Scientist: The target is thiamine diphosphokinase from Williamwhitmania taraxaci: MICMLLDKEFDAVILANGQYPTHETPVRVLRRAKYLLCCDGAAVKHLGKGRVPDAVVGDLDSLPIEVKSVFADKLHHDPDQNSNDLTKAIMFCRKNGFKSVAIIGATGLREDHTIGNVALMVSYAQQGMEVVMVTDTGVLLPMLSSGVVQSFEGQQVSLFSFDTQTKLTTQNLKYPLTNATLDMWWQGTLNESLGNQFSLEFAPGPLVVYSLFEDCR

The starting nanobody, numbered sequentially along its chain, is: QVQLVETGGGLVQAGGSLRLSCVASGGGVIILTVGWFRQAPGKERDFVAGIIIKTGPTYYQDSVKGRFTISRDNAKNTVYLQMNSLKPEDTAVYYCKALWIADSDLNIVHEVWGRGTLVTVSS

Here is the predicted structure of the unmutated complex.
């Protein structure tokens, strides 16, 4: 299932300053990070909780001086007032040649930040980044083209389209779609996988797939 | 809520030693760091030394390295600043500061300061 997607070794893991992860799955991704990048506020929350981040990115003005001393040569100042902390972290990843990224801690607090960050994740994928967002309840996967999604029997799955022109055909979902549009966001929610995978055939896209963890059903 | 109380300040001759204590109290919290800061008359409050409570790493301002040692006793919720080879320029009010989070809300980092303890180093 969903764990196979997360079993890969991402080039970097970004810890954003939303809800600090508590579910075992994002905690495991964080612990196993090959390269750990924190947004500046998230670095404070992460103090003493496992490995030291390899970099901290942001405007850094809000970091306490004692925390700046902790991170010293790992601080990367990005003063751009026109981009949010997640975008700054993604740009750092591009600059360093990281092509696959897991994003943790980007949801779960303010709803406007969550909605904005999910939309930005799609933009990062459209710009060539292999990206997933891992929450305390499930995984958000941007899909730019038709494909197969790993799952398990009975897994709750929600599908989101950000336009009304995308025609979608599904296989191996409890509530199938055949050459249909998702005219409203709610229409693709609360579906269910019938097995170890399901397929989505669509154009033009993109889609966001939200797959819940087994213990969040 | 976390409360901090500093003790151990006083008057000492140059070359002498003092040990400051910072006792933390408050239930239902996780203390992330404790740091010592100092403020000399007419100057801004400056960082002196800090410690990450759970794992133990320590950090020092360059002017105190080798002379000051920060340490912890987690069983007593106490952080110490051992100050050796004191100089007149070390004269200041010393404050401890903690960064902490509540067990009930891991997403909000809080800070708290002690009231300070005066250290006077006479020549």
């Amino acid at each position: 299932m969903i764990c196979m997607l997360l079993d890969k070794e991402f080039d970097a893991v970004i810890l954003a300053n939303g809800q600090y992860p508590t579910h075992e799955t994002p905690v495991r991704v964080l612990r196993r990070a090959k390269y750990l990048l924190c947004c500046d506020g998230a670095a404070v929350k992460h103090l003493g909780k496992g490995r030291v981040p390899d970099a901290v990115v942001g405007d850094l003005d809000s970091l306490p001086i004692e925390v700046k001393s902790v991170f010293a040569d790992k601080l990367h100042h990005d003063p751009d007032q026109n981009s949010n902390d997640l975008t700054k972290a993604i740009m750092f990843c591009r600059k360093n040649g990281f092509k696959s990224v897991a994003i943790i801690g980007a949801t779960g607090l303010r709803e406007d930040h969550t909605i904005g960050n999910v939309a930005l994740m799609v933009s990062y994928a459209q710009q060539g980044m292999e990206v997933v967002m891992v929450t305390d309840t499930g995984v958000l996967l941007p899909m730019l083209s038709s494909g197969v999604v790993q799952s398990f029997e009975g897994q709750q799955v929600s599908l989101f389209s950000f336009d009304t022109q995308t025609k979608l055909t599904t296989q191996n979902l409890k509530y199938p779609l055949t050459n249909a549009t998702l005219d409203m966001w709610w229409q693709g929610t609360l579906n269910e996988s019938l097995g170890n995978q399901f397929s989505l055939e669509f154009a033009p896209g993109p889609l966001v797939v939200y797959s819940l963890f087994e213990d969040c059903r | 809520q976390v409360q901090l109380v500093e003790t151990g300040g006083g008057l000492v001759q140059a070359g002498g030693s003092l040990r400051l204590s910072c006792v933390a109290s408050g239930g239902g919290v996780i203390i992330l760091t404790v740091g010592w800061f100092r403020q000399a008359p007419g100057k801004e409050r400056d960082f002196v030394a800090g410690i990450i409570i759970k794992t133990g790493p320590t950090y020092y301002q360059d002017s105190v390295k080798g002379r000051f040692t920060i340490s912890r006793d987690n069983a007593k919720n106490t952080v110490y600043l051992q100050m050796n080879s004191l100089k007149p320029e070390d004269t200041a009010v010393y404050y401890c500061k903690a960064l902490w989070i509540a067990d009930s809300d891991l997403n909000i980092v809080h800070e708290v300061w002690g009231r300070g303890t005066l250290v006077t180093v006479s020549s």

Colleague: All structures and binding effects here are computed predictions rather than measurements.

Scientist: What do the binder mutations L32→M, I52→F and Y59→R do?

Colleague: They are expected to hurt badly, so the start remains the working design. Binder I52 and Y59 both rest against target V70, while L32 grazes target V44 and L47. The variant has no reliable placement, leaving the cause unclear.

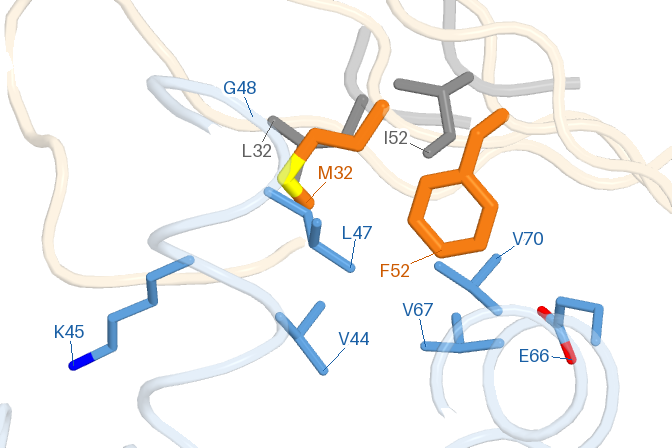
I52→F and L32→M are shown with old side chains gray, new ones orange, and target residues, including V44, L47 and V70, blue. Throughout, dashed lines are the polar contacts of just the one model drawn; some don't hold up in repeat predictions, and the text doesn't count them.

Scientist: And T33→G, I52→V and L106→F?

Colleague: That variant is far less likely to bind, by the model, and is dropped. It cannot be placed confidently. Valine might reach target V70 less well, but the other mutations also alter residues that brush the target.

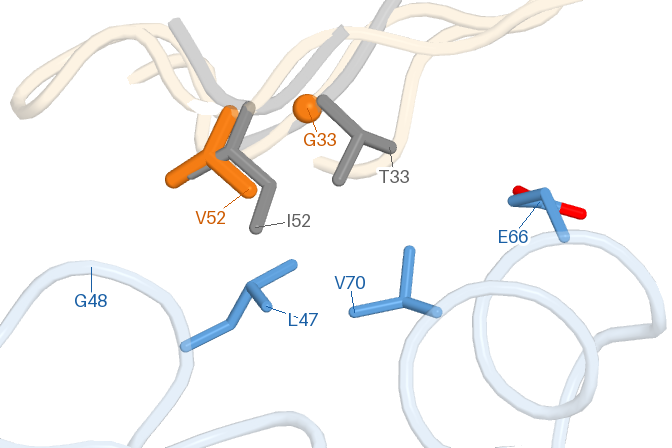
I52→V and T33→G appear with target L47, E66 and V70.

Scientist: What about Y59→T alone?

Colleague: It is predicted to improve binding and enters the working design. This CDR2 threonine keeps tyrosine's packing against target S69 and V70 and adds a hydrogen bond to S69. Binder I52 and K54 also gain contact with target L47 and G48, respectively, suggesting that the smaller side chain lets the loop settle closer.

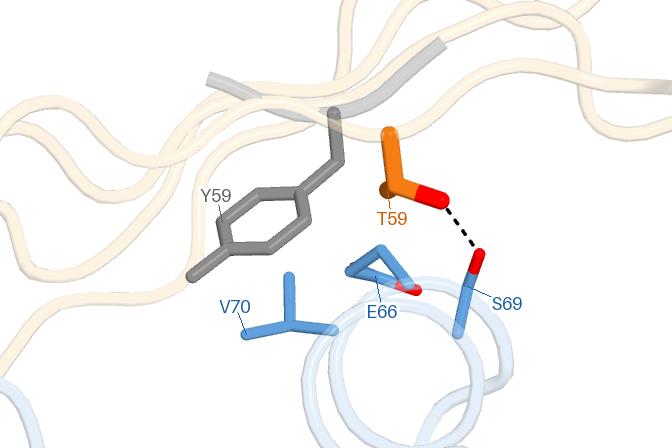
Y59→T is shown beside target E66, S69 and V70.

Scientist: How do K54→L, T59→Y and W100→Y fare?

Colleague: The result is inferior by the score, so T59 stays. Tyrosine loses the hydrogen bond and packing with target S69, a plausible cause. Binder residue 54 still meets target G48, and residue 100 has no lasting contact either way.

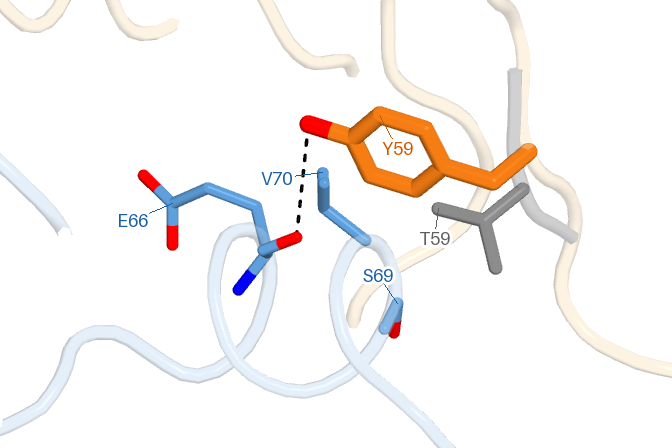
T59→Y appears with target E66, S69 and V70.

Scientist: Suppose T59→Y comes with K54→V and N107→D?

Colleague: That is predicted to destabilize the complex and is not kept. In CDR3, aspartate retains the hydrogen bond to target Y20's backbone and gains a salt bridge with target K45, but leaves target L109. Tyrosine bonds to target E66's backbone instead of S69. The new charge pair apparently cannot offset the other changes.

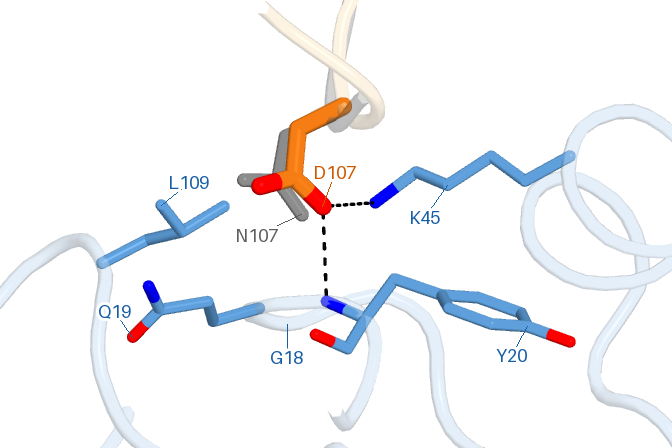
N107→D is drawn with target Q19, Y20, K45 and L109.

Scientist: What about L106→D with N107→M?

Colleague: The pair is expected to hurt and is discarded. Methionine touches target L109 but lacks asparagine's amide, losing the target Y20 hydrogen bond along with Q19 packing. Aspartate finds no steady partner, and binder T59's hydrogen bond disappears too.

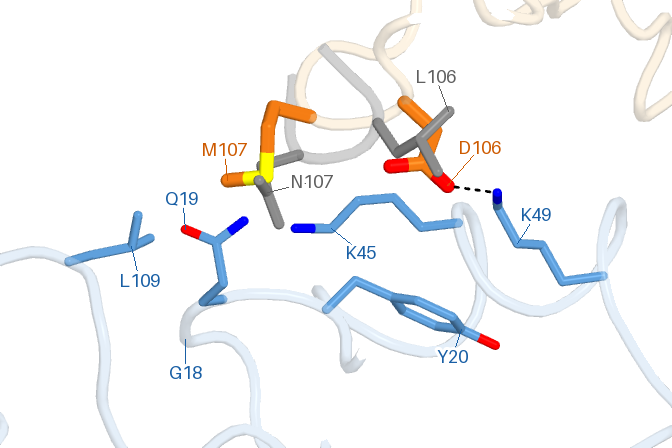
N107→M and L106→D appear with target Q19, Y20, K49 and L109.

Scientist: And the trial with I52→L, L99→V and I101→L?

Colleague: It is predicted to impair binding, so the working design stands. Binder L52 still meets target L47 and V70, but the shorter V99 keeps target P64 while losing E66. Binder K54, T59 and V109 lose interactions as well, so even conservative swaps may shift the fit.

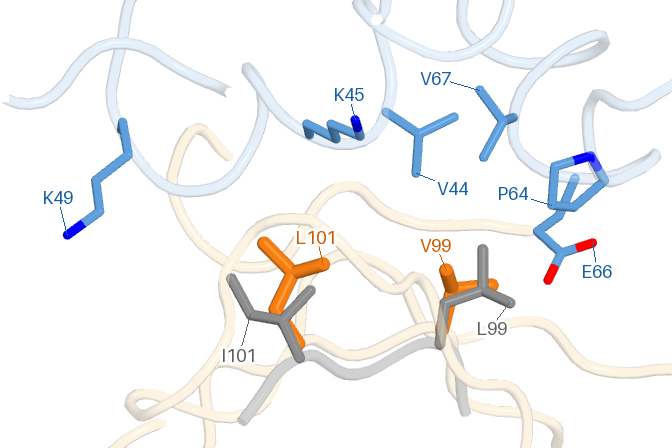
L99→V and I101→L are shown with target K45, K49, P64 and E66.

Scientist: What happens with L32→P and L99→F?

Colleague: They are predicted to destabilize the complex severely and are rejected. The leucines lay against target V44, L47, P64 and E66, and no dependable arrangement remains. Proline could distort CDR1, or phenylalanine could crowd the interface.

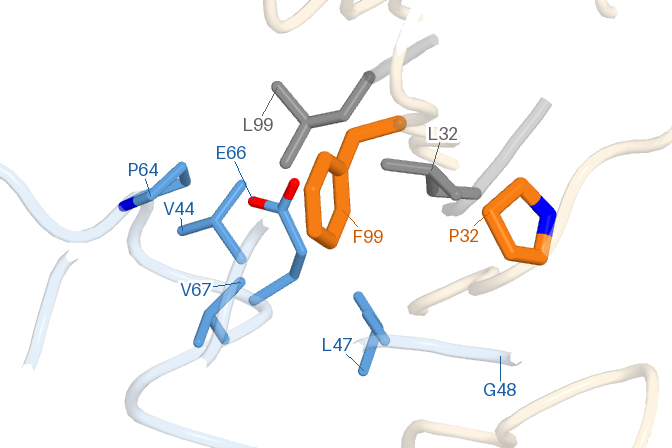
L99→F and L32→P appear with target V44, L47, P64 and E66.

Scientist: How about N107→Y and V109→D?

Colleague: By the score, that design is far inferior, and it is set aside. Its position is uncertain. Tyrosine may not reproduce asparagine's bond to target Y20, and aspartate puts a charge where valine met the target's nonpolar V44.

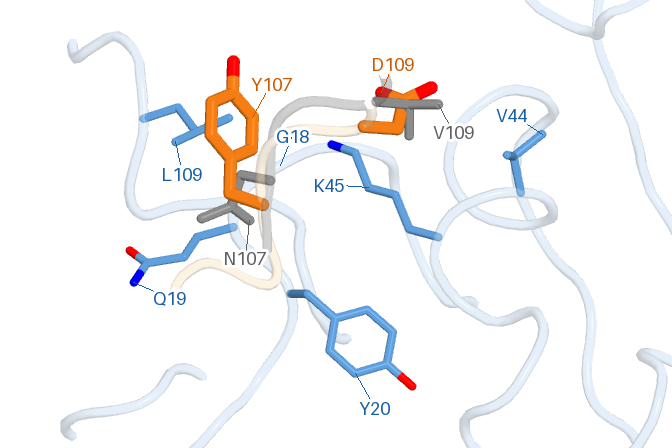
N107→Y and V109→D are drawn with target Y20, V44 and K45.

Scientist: What do V34→M and L106→Q do?

Colleague: They are expected to help, and both are carried forward. Leucine only skimmed target K45 and K49, whereas glutamine's amide accepts a hydrogen bond from K49. Binder T59 loses its packing with target V70. Binder M34 has no steady target contact, but could contribute indirectly.

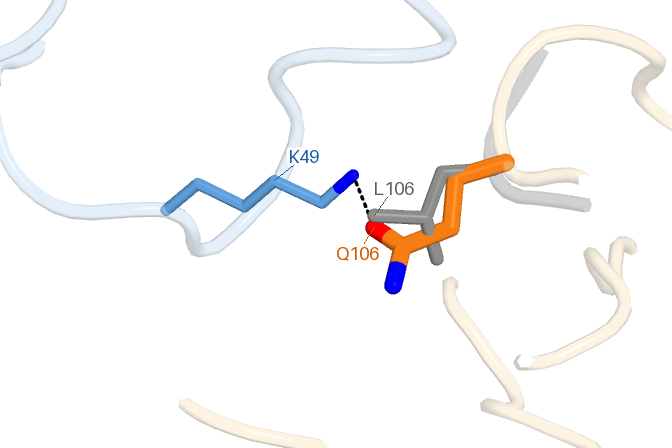
L106→Q is shown beside target K49.

Scientist: And W100→Y with Q106→L?

Colleague: The model makes this variant less likely to bind, so glutamine stays. The bond to target K49 vanishes, although binder T59 regains target V70. Binder residue 100 remains away from the target, which points to glutamine's value without isolating it.

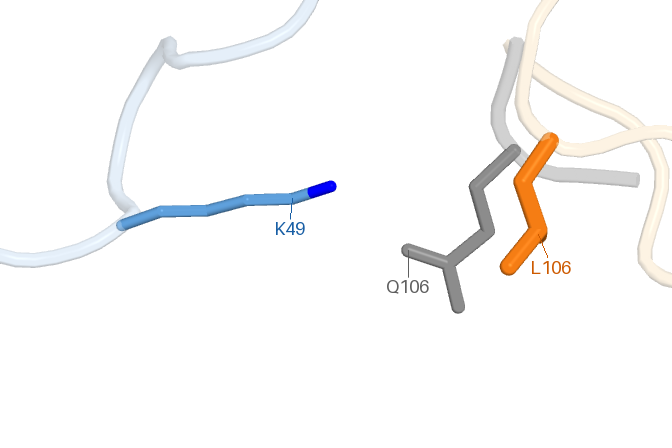
Q106→L appears beside target K49.

Scientist: What about T33→R by itself?

Colleague: It is predicted to impair binding sharply and is not adopted. This CDR1 threonine lightly touches target L47 and E66. Arginine might seem a partner for that glutamate, yet no credible pose emerges, perhaps because there is too little room.

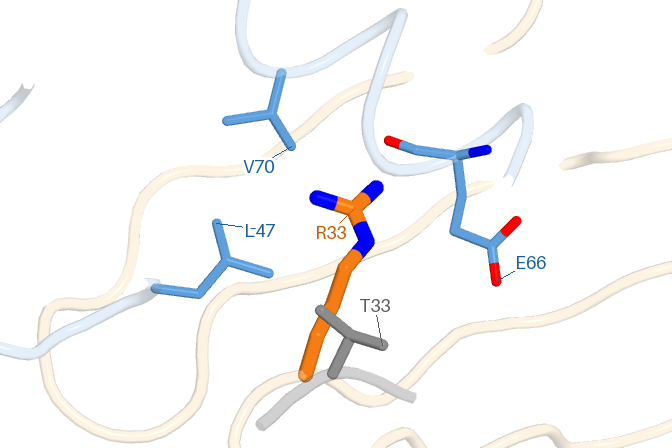
T33→R is drawn with target L47, E66 and V70.

Scientist: How do K54→N and V109→L fare?

Colleague: They are expected to hurt greatly, leaving the working design unchanged. Binder residue 54 still grazes target G48. Leucine keeps target V44 but loses K45, and binder T59 loses its bond to target S69. The longer side chain may displace the binder.

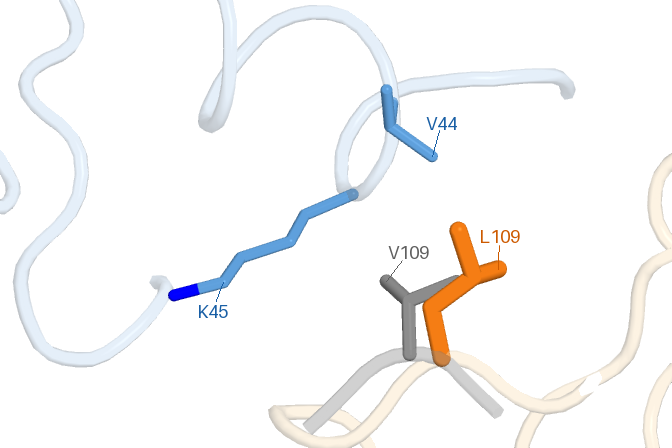
V109→L appears with target V44 and K45.

Scientist: And T59→I with I101→F?

Colleague: This variant is far inferior by the score and is dropped. It has no trustworthy placement. Isoleucine lacks the hydroxyl for bonding to target S69, though phenylalanine's bulk near target K49 could also matter.

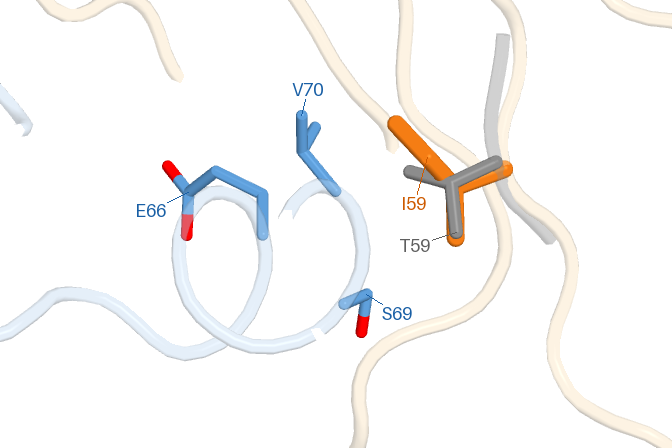
T59→I is shown with target E66, S69 and V70.

Scientist: What comes of K54→G, P57→I and W100→Y?

Colleague: Together they are predicted to stabilize the complex, and all join the working design. Glycine still brushes target G48, isoleucine just reaches target V52, and binder T59 regains target V70. Tyrosine makes no steady contact. These modest changes explain little, though CDR2 may settle more easily with glycine and without proline.

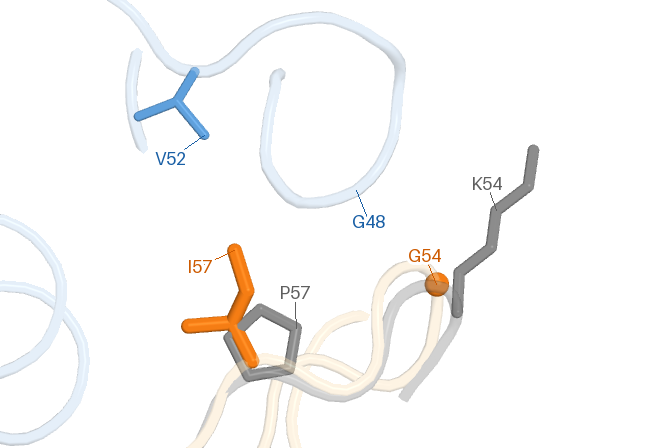
K54→G and P57→I appear with target G48 and V52.

Scientist: What about L99→F, Q106→T and V109→G?

Colleague: That design is much less likely to bind, by the model, and is not kept. Its pose is unresolved. Glycine removes the side chain that met target V44, and phenylalanine may fit poorly against target P64 and E66. The replaced glutamine was by now only skimming target K45 and K49.

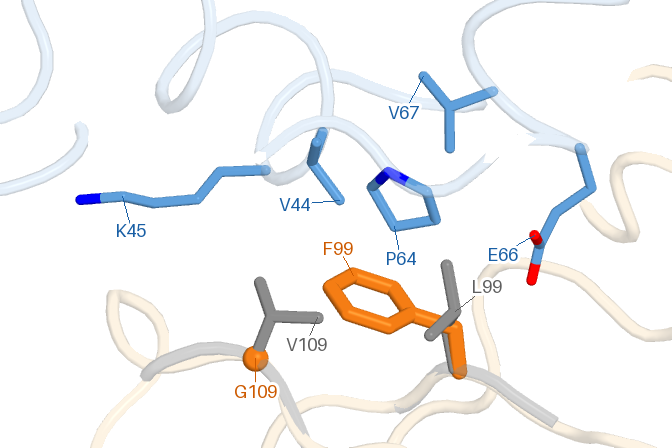
L99→F and V109→G are laid onto the earlier design's pose, beside target V44, P64 and E66.

Scientist: And I52→G with I57→P?

Colleague: They are predicted to impair binding heavily and are rejected. Glycine gives up isoleucine's packing against target L47 and V70, and binder T59 loses its hydrogen bond and its contact with target V70. Proline reaches that valine, apparently without compensating.

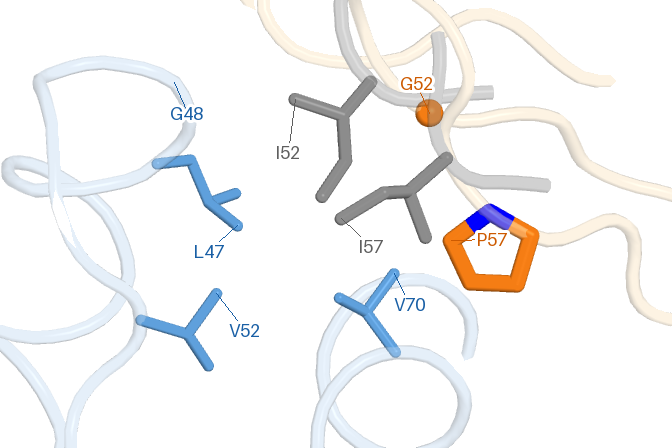
I52→G and I57→P are drawn with target L47, V52 and V70.

Scientist: Which design is best overall?

Colleague: The one carrying V34→M, K54→G, P57→I, Y59→T, W100→Y and L106→Q. It is far superior to the start by the score, with moderate confidence in its predicted interface. Its sequence is: QVQLVETGGGLVQAGGSLRLSCVASGGGVIILTMGWFRQAPGKERDFVAGIIIGTGITTYQDSVKGRFTISRDNAKNTVYLQMNSLKPEDTAVYYCKALYIADSDQNIVHEVWGRGTLVTVSS

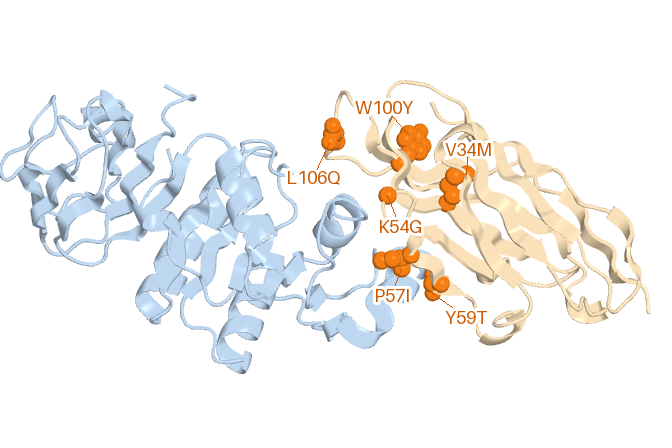
The final complex shows the target pale blue and the binder pale orange, with side chains that differ from the start as orange spheres.

Scientist: So what does this target want from a binder?

Colleague: The predictions favor nonpolar packing with well-placed polar bonds. Binder framework residues F37 and F47 cover the target helix at I65 and E66, and binder K97 forms a salt bridge with that glutamate, though no trial varies these three. Medium-sized aliphatic side chains suit binder I52 against target L47 and V70, binder L99 against target P64 and E66, and binder V109 against target V44.

Small polar residues are favored at binder T59, bonding to target S69, and binder N107, bonding to target Y20's backbone. Glutamine seems useful at binder 106, although its bond to target K49 does not persist.

The predictions disfavor arginine at binder 33 and tyrosine at 59. Less certainly, because the mutations come in groups, they argue against resizing the binder's side chains at 52, 99 and 109, or replacing its asparagine at 107.